A nanobody against a thioredoxin family protein: which mutations help it bind?

The target, a thioredoxin family protein from Microbacteriaceae (perhaps only one domain of it): MATIELLHIAGCPNSELTLVRLQRAVDNAMPSNTLITSTVVDSAETAAQVPFAGSPTILVDGVDLFPTDGRTTDLACRIYHTPNGPAGSPTQQQIEAALAAHG
The binder, a nanobody of 121 residues, as it starts out: QVQLVESGGGLVQAGGSLRLSCAASGRLSSTYAMGWFRQAPGKEREFVAVVAMSSGLTDYAHSVKGRFTISRDNAKNTVYLQMNSLKPEDTAVYYCAVYMFGPDGILKTYWGQGTQVTVSS

The two are predicted to dock like this:
């Protein structure tokens, strides 16, 4: 069973939309008992203890679902490249495709 | 515990409009989203629309985009679904939903009791 974790900070507005998209994507692509947990990244110390790449970061089995070229200890908002241009959250379809390719 | 109260459903002619509302109360986190799902007889519950309560960002199902508009009132923890250009295919029980992390840190969806929308031809 895969472990799904949302890493986020309060200062980035896209966490709410990402959690909805993530729940819907997990419902469509993962076993029905798959749980999503959160980690609030509230300090550089917390950011250093997880593979945080900006808010929001989605981990599957501890690995960033959308690999980047680096982790950060900065409490910063993340930019995702989507078919509709740069955005603060991946699309529903991007998350579903990434989950399906996981493994 | 989160409580959801929907209102605004009813019977309307095809081409008409309805406005649904849903008020959330109880223990709400600072980060949550509210939205609407619907379930027609013999079908699975399907996503309609969602709004992030802090940011105001929205998503819509393709089948309703351009006809339905979701909006929110943060002060009242309330969302609205303005449904225009209604079709018989929109007939369903509409359920309000809240997405938030519970006290155990697990993301949960809380559901309302549902409100019936019937669109006659």
């Amino acid at each position: 069973m895969a472990t799904i974790e949302l890493l986020h900070i309060a200062g980035c507005p896209n966490s709410e939309l990402t959690l909805v998209r993530l729940q819907r994507a997990v419902d469509n692509a993962m076993p029905s008992n798959t749980l999503i947990t959160s980690t609030v990244v509230d300090s550089a110390e917390t950011a250093a203890q997880v593979p945080f790449a900006g808010s929001p970061t989605i981990l599957v089995d501890g690995v960033d679902l959308f690999p980047t070229d680096g982790r950060t200890t900065d409490l910063a908002c993340r930019i995702y490249h989507t078919p509709n241009g740069p955005a603060g959250s991946p699309t529903q379809q991007q998350i579903e495709a990434a989950l399906a390719a996981h493994g | 515990q989160v409580q959801l109260v929907e209102s605004g459903g009813g019977l309307v002619q095809a081409g008409g409009s309805l406005r649904l509302s849903c008020a959330a109360s109880g223990r709400l986190s600072s980060t949550y989203a509210m939205g609407w799902f619907r379930q027609a007889p013999g079908k699975e519950r399907e996503f309609v629309a969602v709004v992030a309560m802090s940011s105001g960002l929205t998503d819509y199902a393709h089948s309703v985009k351009g006809r339905f508009t979701i909006s929110r009132d943060n002060a009242k923890n309330t969302v609205y679904l303005q449904m225009n250009s209604l079709k018989p295919e929109d007939t369903a029980v509409y359920y309000c939903a809240v997405y938030m992390f519970g006290p155990d840190g697990i993301l949960k969806t809380y559901w309302g009791q549902g409100t019936q929308v019937t669109v006659s031809s």

Where do the two meet? On the target, the site combines helical residues from P13 to R24 with strand residues L6, H8 and L35 to S38. The binder's CDR1 and CDR2 lie over the helical part, where target E16 collects several contacts. Its CDR3 reaches the strands: binder F101 sits among L6, L19, I36, T37 and S38, while the backbones of G105 and L107 hydrogen-bond with those of target S38 and I36. Both the structures and the binding effects discussed here are computed, and no experiment has checked them. Residues are numbered in order along each chain. Each design is compared with the reference, meaning the best design so far, and replaces it only if it is predicted to bind better.

Would L57->H/Y99->S hurt how this binder sticks to the target? Yes, it's predicted to hurt, and by a large margin, so the starting design remains the reference. In CDR2, L57 lies against target N14; in CDR3, Y99 covers V20 and Q23. The model finds no dependable placement for the altered binder, so the new contacts can't be read. A plausible cause is that both mutations trade nonpolar or aromatic surface for something more polar, but the pair can't tell us which matters more.

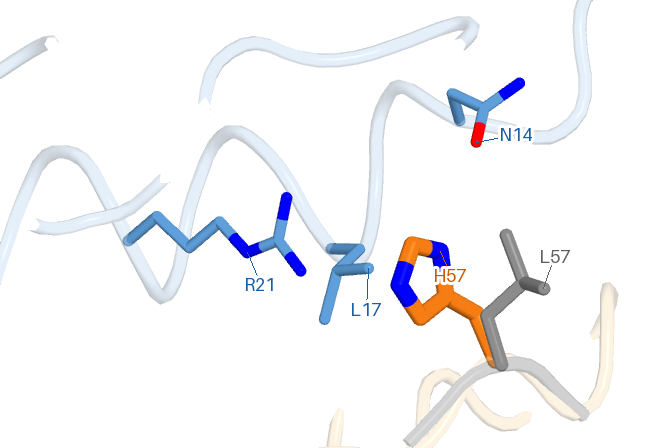
L57->H, laid onto the reference's pose near target N14, L17 and R21, with the old side chain in gray, the new one in orange and the target's residues in blue. Only one of the repeated predictions is pictured each time, with dashes for its possible hydrogen bonds; a bond that most other predictions lack is treated as absent in the text.

Rank S54->G/S55->N/F101->W against the reference: which binds the target more strongly? The reference, by a wide predicted margin, and it stays in place. S54 hydrogen-bonds to target E16 through both backbone and side chain, S55 adds a backbone hydrogen bond to E16 and rests on P13, and F101 fills the space among the strand residues and L19. Again the variant gets no trustworthy pose. Glycine has no side chain to offer E16, and tryptophan is bulkier than phenylalanine; either could contribute, and the design doesn't separate them.

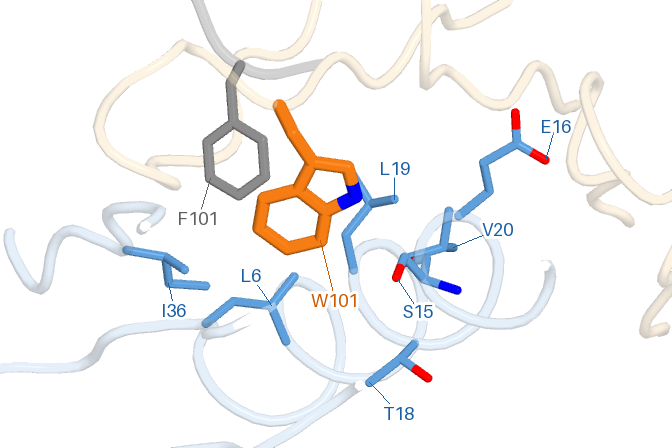
F101->W, laid onto the reference's pose among target L6, L19, V20 and I36.

What's the binding verdict on T31->M, in CDR1? Favorable: stronger binding is predicted, and this design becomes the new reference. T31 touches only target E16. M31 still touches E16 and now reaches H8 and S15 as well, while L107 gives up its contact with Q23. Methionine is longer and more nonpolar than threonine, so the likely gain is simply more covered surface. Since the mutation comes alone, the improvement belongs to it.

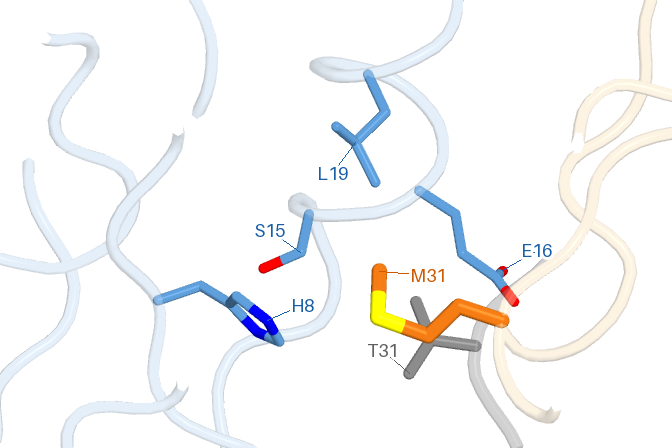
T31->M beside target H8, S15, E16 and L19.

Quick question: does Y32->H/A33->V/L57->E make the binder bind the target better? Yes, predicted binding goes up, and all three mutations carry forward. Y32 loses its backbone hydrogen bond to target E16, and H32 makes only slight contact. E57 leaves P13 and N14 and settles against L17. The clearest addition is at position 33, where alanine hardly meets the target but valine lies against E16, L17, L19 and V20. Extra nonpolar contact there is a reasonable explanation, though the three mutations arrive together and none can claim the credit alone.

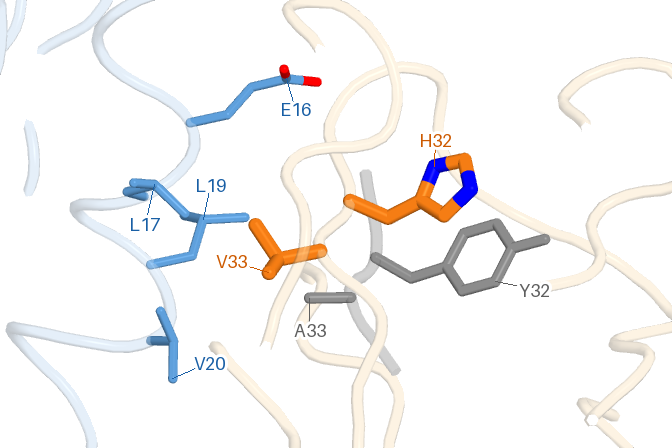
A33->V and Y32->H facing target E16, L17, L19 and V20.

Should S55->G be considered a gain-of-binding variant? No, it is predicted to lose binding, and heavily, so the reference is unchanged. This is a single, small mutation in CDR2. G55 keeps the backbone hydrogen bond to target E16, as it can, because that bond never used the side chain. What disappears is the contact with P13, and V33 also loses L17 and L19. Glycine is more flexible as well as smaller, so a less settled loop may be part of the story; the lost contacts alone look modest for so large a drop.

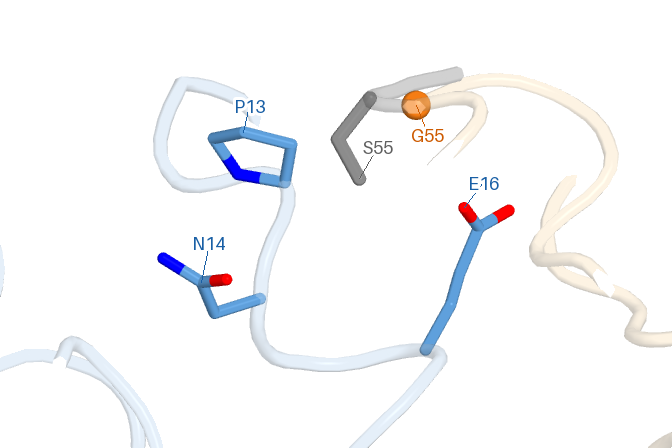
S55->G beside target P13, N14 and E16.

If small is bad at 55, is large better? Does V50->I/S55->W compromise recognition of the target? Yes, recognition is predicted to be severely compromised, and the reference holds. V50 rests on target V20, and S55 touches P13 while its backbone bonds to E16. No reliable pose emerges for the variant. Isoleucine is only slightly larger than valine, whereas tryptophan is far larger than serine, so crowding at 55 is the likelier suspect, but that remains a guess because the two changed together.

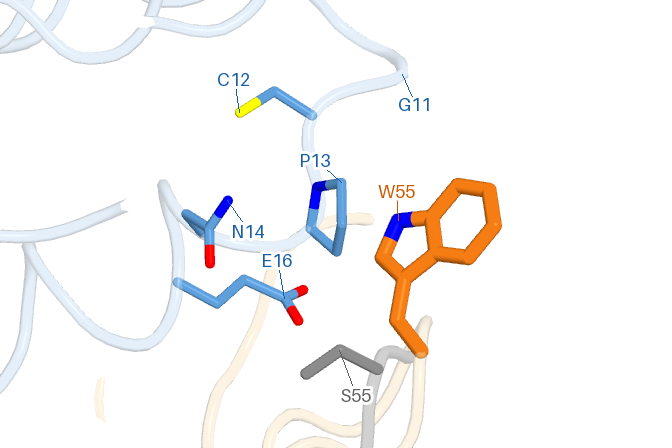
S55->W, with target C12, P13, N14 and E16 around it.

Would V33->H/A52->F/I106->M hurt how this binder sticks to the target? Yes, a large loss is predicted, and the reference stays. V33 has its four neighbors on the target's helical side, A52 fits against E16 and L17, and I106 lies on L35. The model can't place the variant with confidence. Histidine brings polarity to a mostly nonpolar spot, and phenylalanine puts a big ring where a methyl group sat. Either may be enough, but this design can't say which.

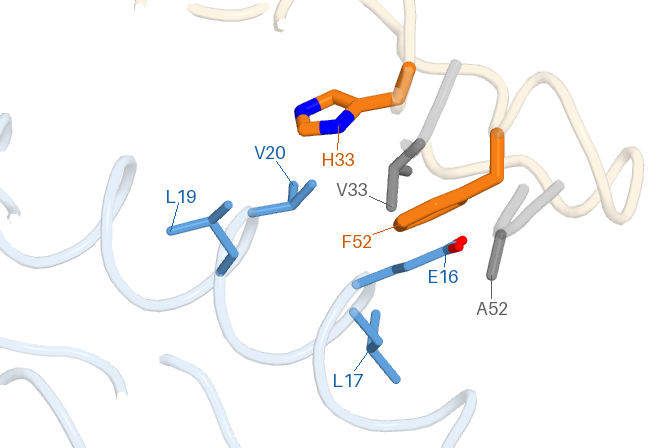
V33->H and A52->F against target E16, L17, L19 and V20.

Rank Y99->R/G105->Y/L107->Y against the reference: which binds the target more strongly? The reference does, by a large predicted margin, and keeps its place. Here the contacts are a puzzle. R99 drops V20 but keeps Q23 and gains a salt bridge with target D27. Y105 and Y107 both preserve their backbone hydrogen bonds to the strand. V33, however, loses E16 and L17. Nothing in this list clearly accounts for so big a fall. The lesson is that a new salt bridge doesn't guarantee a better binder.

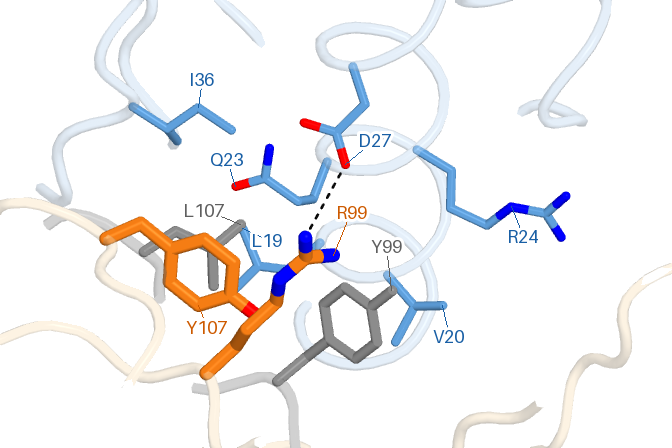
L107->Y and Y99->R near target L19, V20, Q23, D27 and I36.

What's the binding verdict on S55->P/M100->F/F101->I? Unfavorable: much weaker binding is predicted, and the reference is retained. S55 has its contact with P13 and its backbone bond to E16, M100 only grazes L19, and F101 sits against L6, L19, T37 and S38. The variant has no pose worth trusting. Proline can't donate a backbone hydrogen bond and stiffens a loop, while isoleucine lacks phenylalanine's ring; both are possible causes, unseparated here.

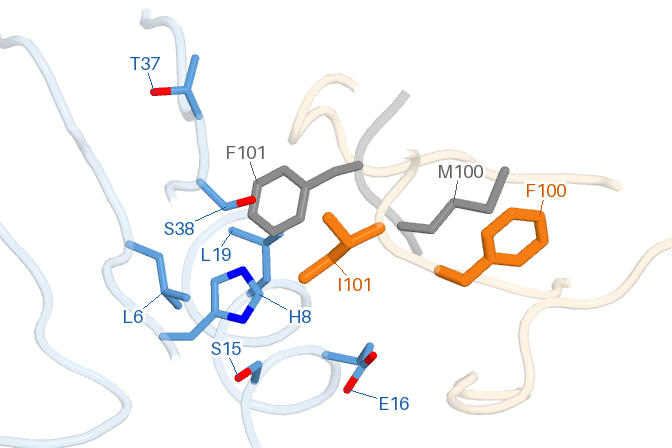
F101->I and M100->F among target L6, H8, L19, T37 and S38.

Quick question: does Y99->L make the binder bind the target better? No, predicted binding stays about the same, so the reference isn't replaced. L99 touches the same two target residues as Y99, V20 and Q23, and the only recorded loss is V33's contact with L19. The likely reading is that this spot needs a sizable nonpolar side chain, and that neither the aromatic ring nor the hydroxyl group is essential.

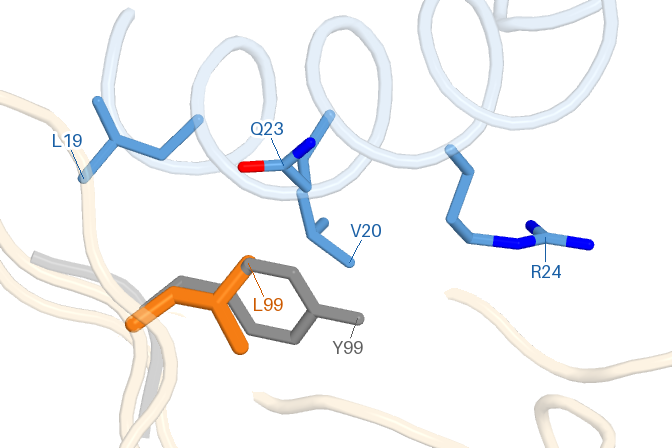
Y99->L beside target L19, V20 and Q23.

Should M53->S/K108->R be considered a gain-of-binding variant? Yes, it is predicted to gain binding, and both mutations join the reference. M53, in CDR2, hardly meets target E16, while S53 forms a hydrogen bond to it. K108 has no lasting contact, and R108 just brushes Q23. The new hydrogen bond to a charged residue is the more visible change, so it is a fair candidate for the gain, but the mutations weren't tried apart.

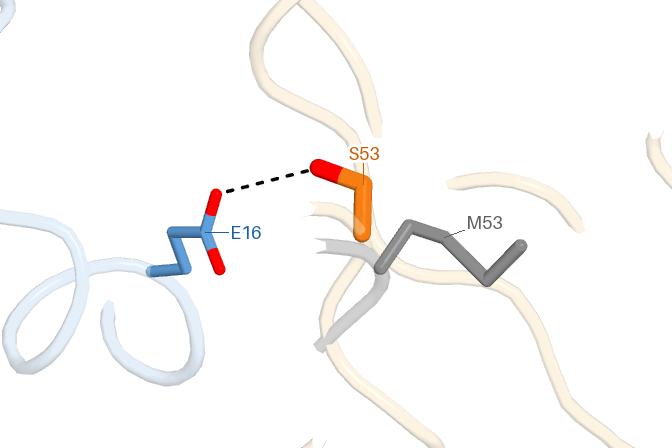
M53->S at target E16.

Does T109->Y compromise recognition of the target? Yes, a large loss of recognition is predicted, and the reference stands. That may surprise you, since T109 does little more than graze target Q23. There is no confident pose to inspect, so the contacts don't explain the result. One inference is that a large aromatic ring doesn't fit at this end of CDR3. A position with little contact isn't necessarily free to change.

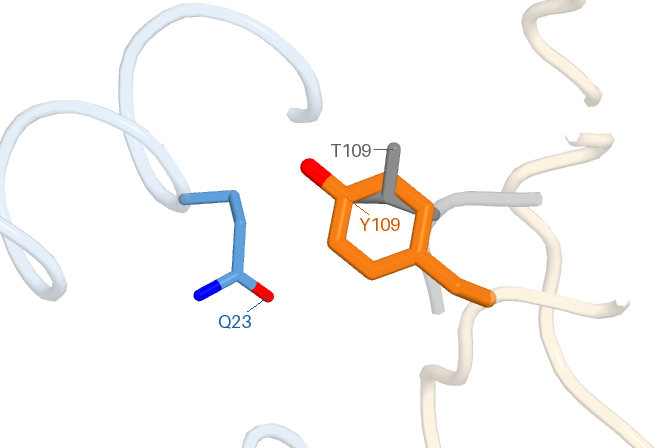
T109->Y near target Q23.

Would D59->F/T109->I hurt how this binder sticks to the target? No, there is likely no real effect, and the reference remains. D59 has a salt bridge with target R21, which phenylalanine can't make; F59 only skims R24. Yet E57 now forms a salt bridge with R21 itself. One acid perhaps stands in for the other, which would explain the even result. I109 makes no steady contact and, at least in this pairing, does no visible harm.

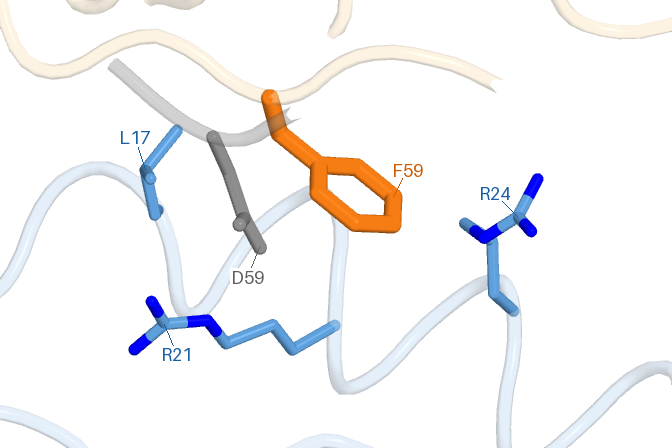
D59->F near target L17, R21 and R24.

Rank H32->W/Y99->S against the reference: which binds the target more strongly? The reference, by a wide predicted margin, and it is kept. H32 hardly touches L19, and W32 has no steady contact at all. Y99 covers L19, V20 and Q23; S99 replaces that with a single hydrogen bond to Q23. Losing nonpolar cover at 99 is the more natural explanation, though the change at 32 can't be excluded.

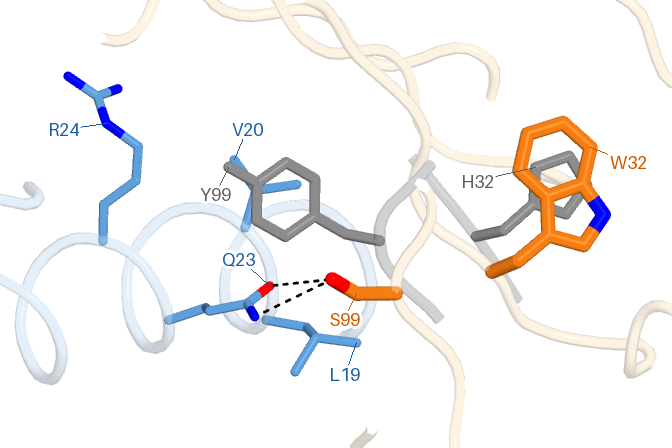
Y99->S and H32->W near target L19, V20, Q23 and R24.

What, then, is the binding verdict on Y99->H by itself? Unfavorable: far weaker binding is predicted, and the reference doesn't move. H99 barely reaches Q23 and loses L19 and V20, and V33 lets go of L17 and L19. Histidine has a ring, but it is smaller and more polar than tyrosine's. Set beside the leucine result, this suggests that nonpolar bulk matters here more than aromaticity.

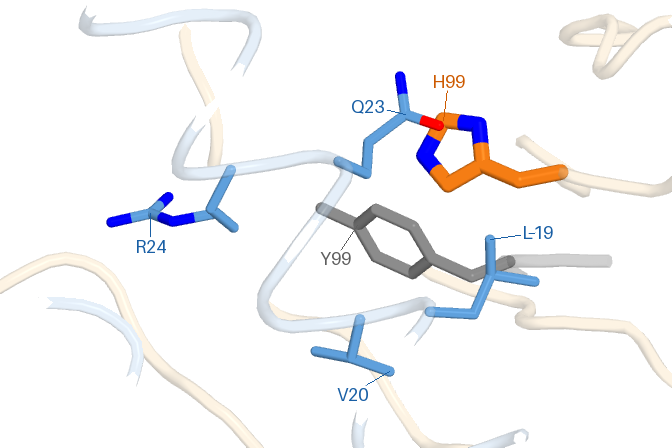
Y99->H beside target L19, V20 and Q23.

Quick question: does V33->L/V50->T make the binder bind the target better? No, it is predicted to bind much worse, and the reference stays. V33 lies against E16, L17, L19 and V20, and V50 against V20. The variant yields no reliable pose. Leucine may be too long for a close-fitting spot, or threonine too polar against V20; the two possibilities remain tangled.

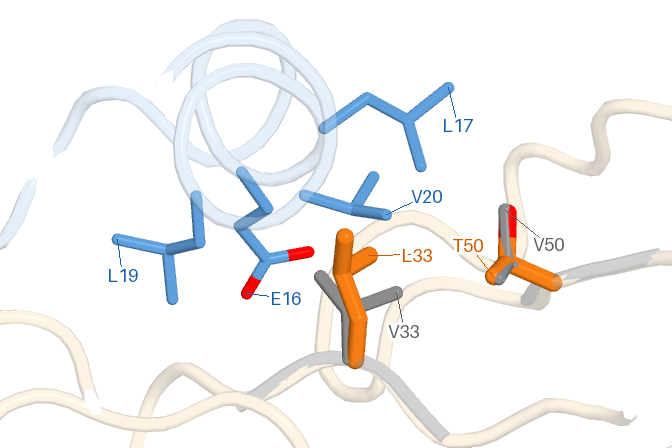
V33->L and V50->T, laid onto the reference's pose at target E16, L17, L19 and V20.

Should F101->H be considered a gain-of-binding variant? No, it is predicted to lose a great deal of binding, and the reference holds. F101 touches target L6, H8, L19 and S38. H101 keeps S38 and adds a hydrogen bond to it, but loses the other three. This mutation stands alone, so the loss is its own, and the likely reason is that one polar contact doesn't repay the lost nonpolar cover.

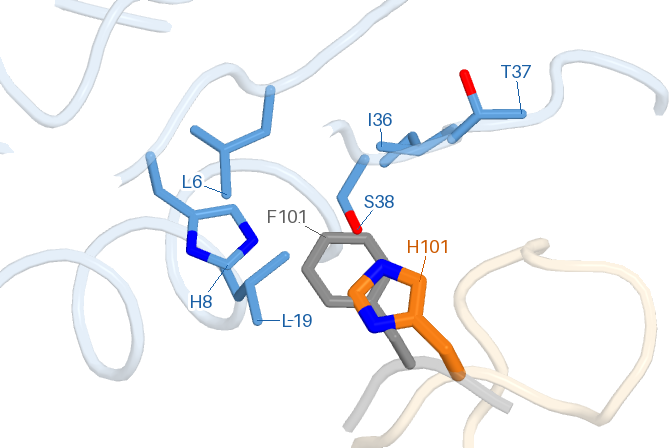
F101->H among target L6, H8, L19 and S38.

Does R108->P compromise recognition of the target? Yes, severely, according to the prediction, and the reference is left as it was. R108 only brushes Q23, so lost contact can't explain much, and the variant has no dependable pose. Proline restricts the backbone, and its neighbor L107 hydrogen-bonds to I36 through the backbone, so a disturbed CDR3 is a plausible cause.

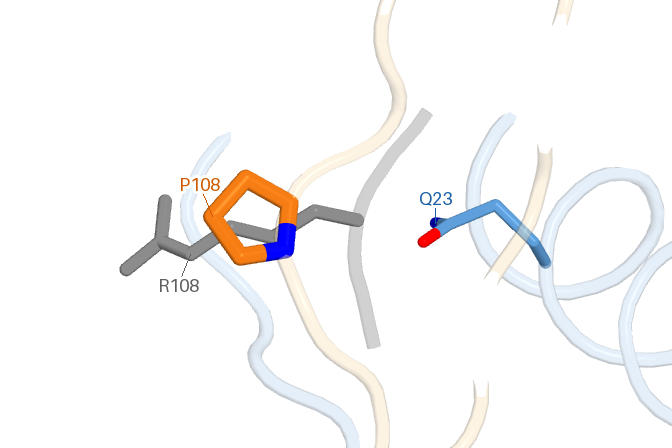
R108->P, laid onto the reference's pose near target Q23.

The best design overall is therefore the reference as it now stands, carrying T31->M, Y32->H, A33->V, M53->S, L57->E and K108->R, and it is predicted to bind far better than the starting nanobody: QVQLVESGGGLVQAGGSLRLSCAASGRLSSMHVMGWFRQAPGKEREFVAVVASSSGETDYAHSVKGRFTISRDNAKNTVYLQMNSLKPEDTAVYYCAVYMFGPDGILRTYWGQGTQVTVSS

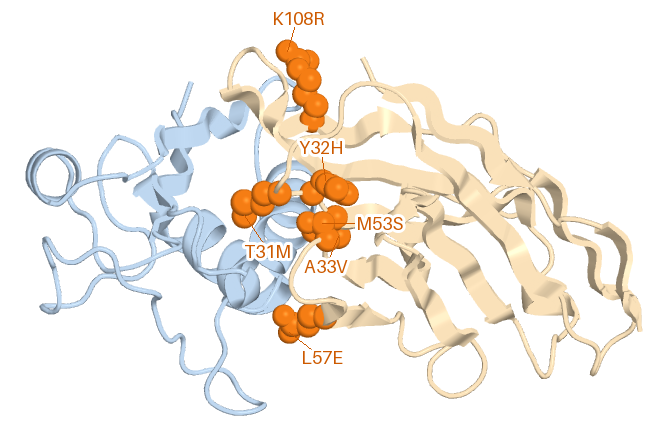
The whole complex, with the target in pale blue, the binder in pale orange and the side chains that differ from the start as orange spheres.

So what does this target want from a binder? Over its helical residues, the predictions favor nonpolar side chains of the right size: methionine at 31, valine at 33 and 50, and tyrosine or leucine at 99. Histidine at 99 is a clear loss, and serine and arginine there appear only in designs that fail. Around E16, they favor serines at 53, 54 and 55. At 55, glycine alone is costly, and tryptophan and proline fare badly in company. Near R21, an acid at 57 or 59 seems useful, and one may cover for the other.

Against the strands, keep phenylalanine at 101: histidine alone loses badly, and tryptophan and isoleucine do no better within groups. Leave G105 and L107 to pair through their backbones, since the one design that changes them does poorly, though Y99 changes with them. Avoid proline at 108 and tyrosine at 109, even though neither position touches much. Where mutations came together, treat the lesson as a lead to be tested one change at a time.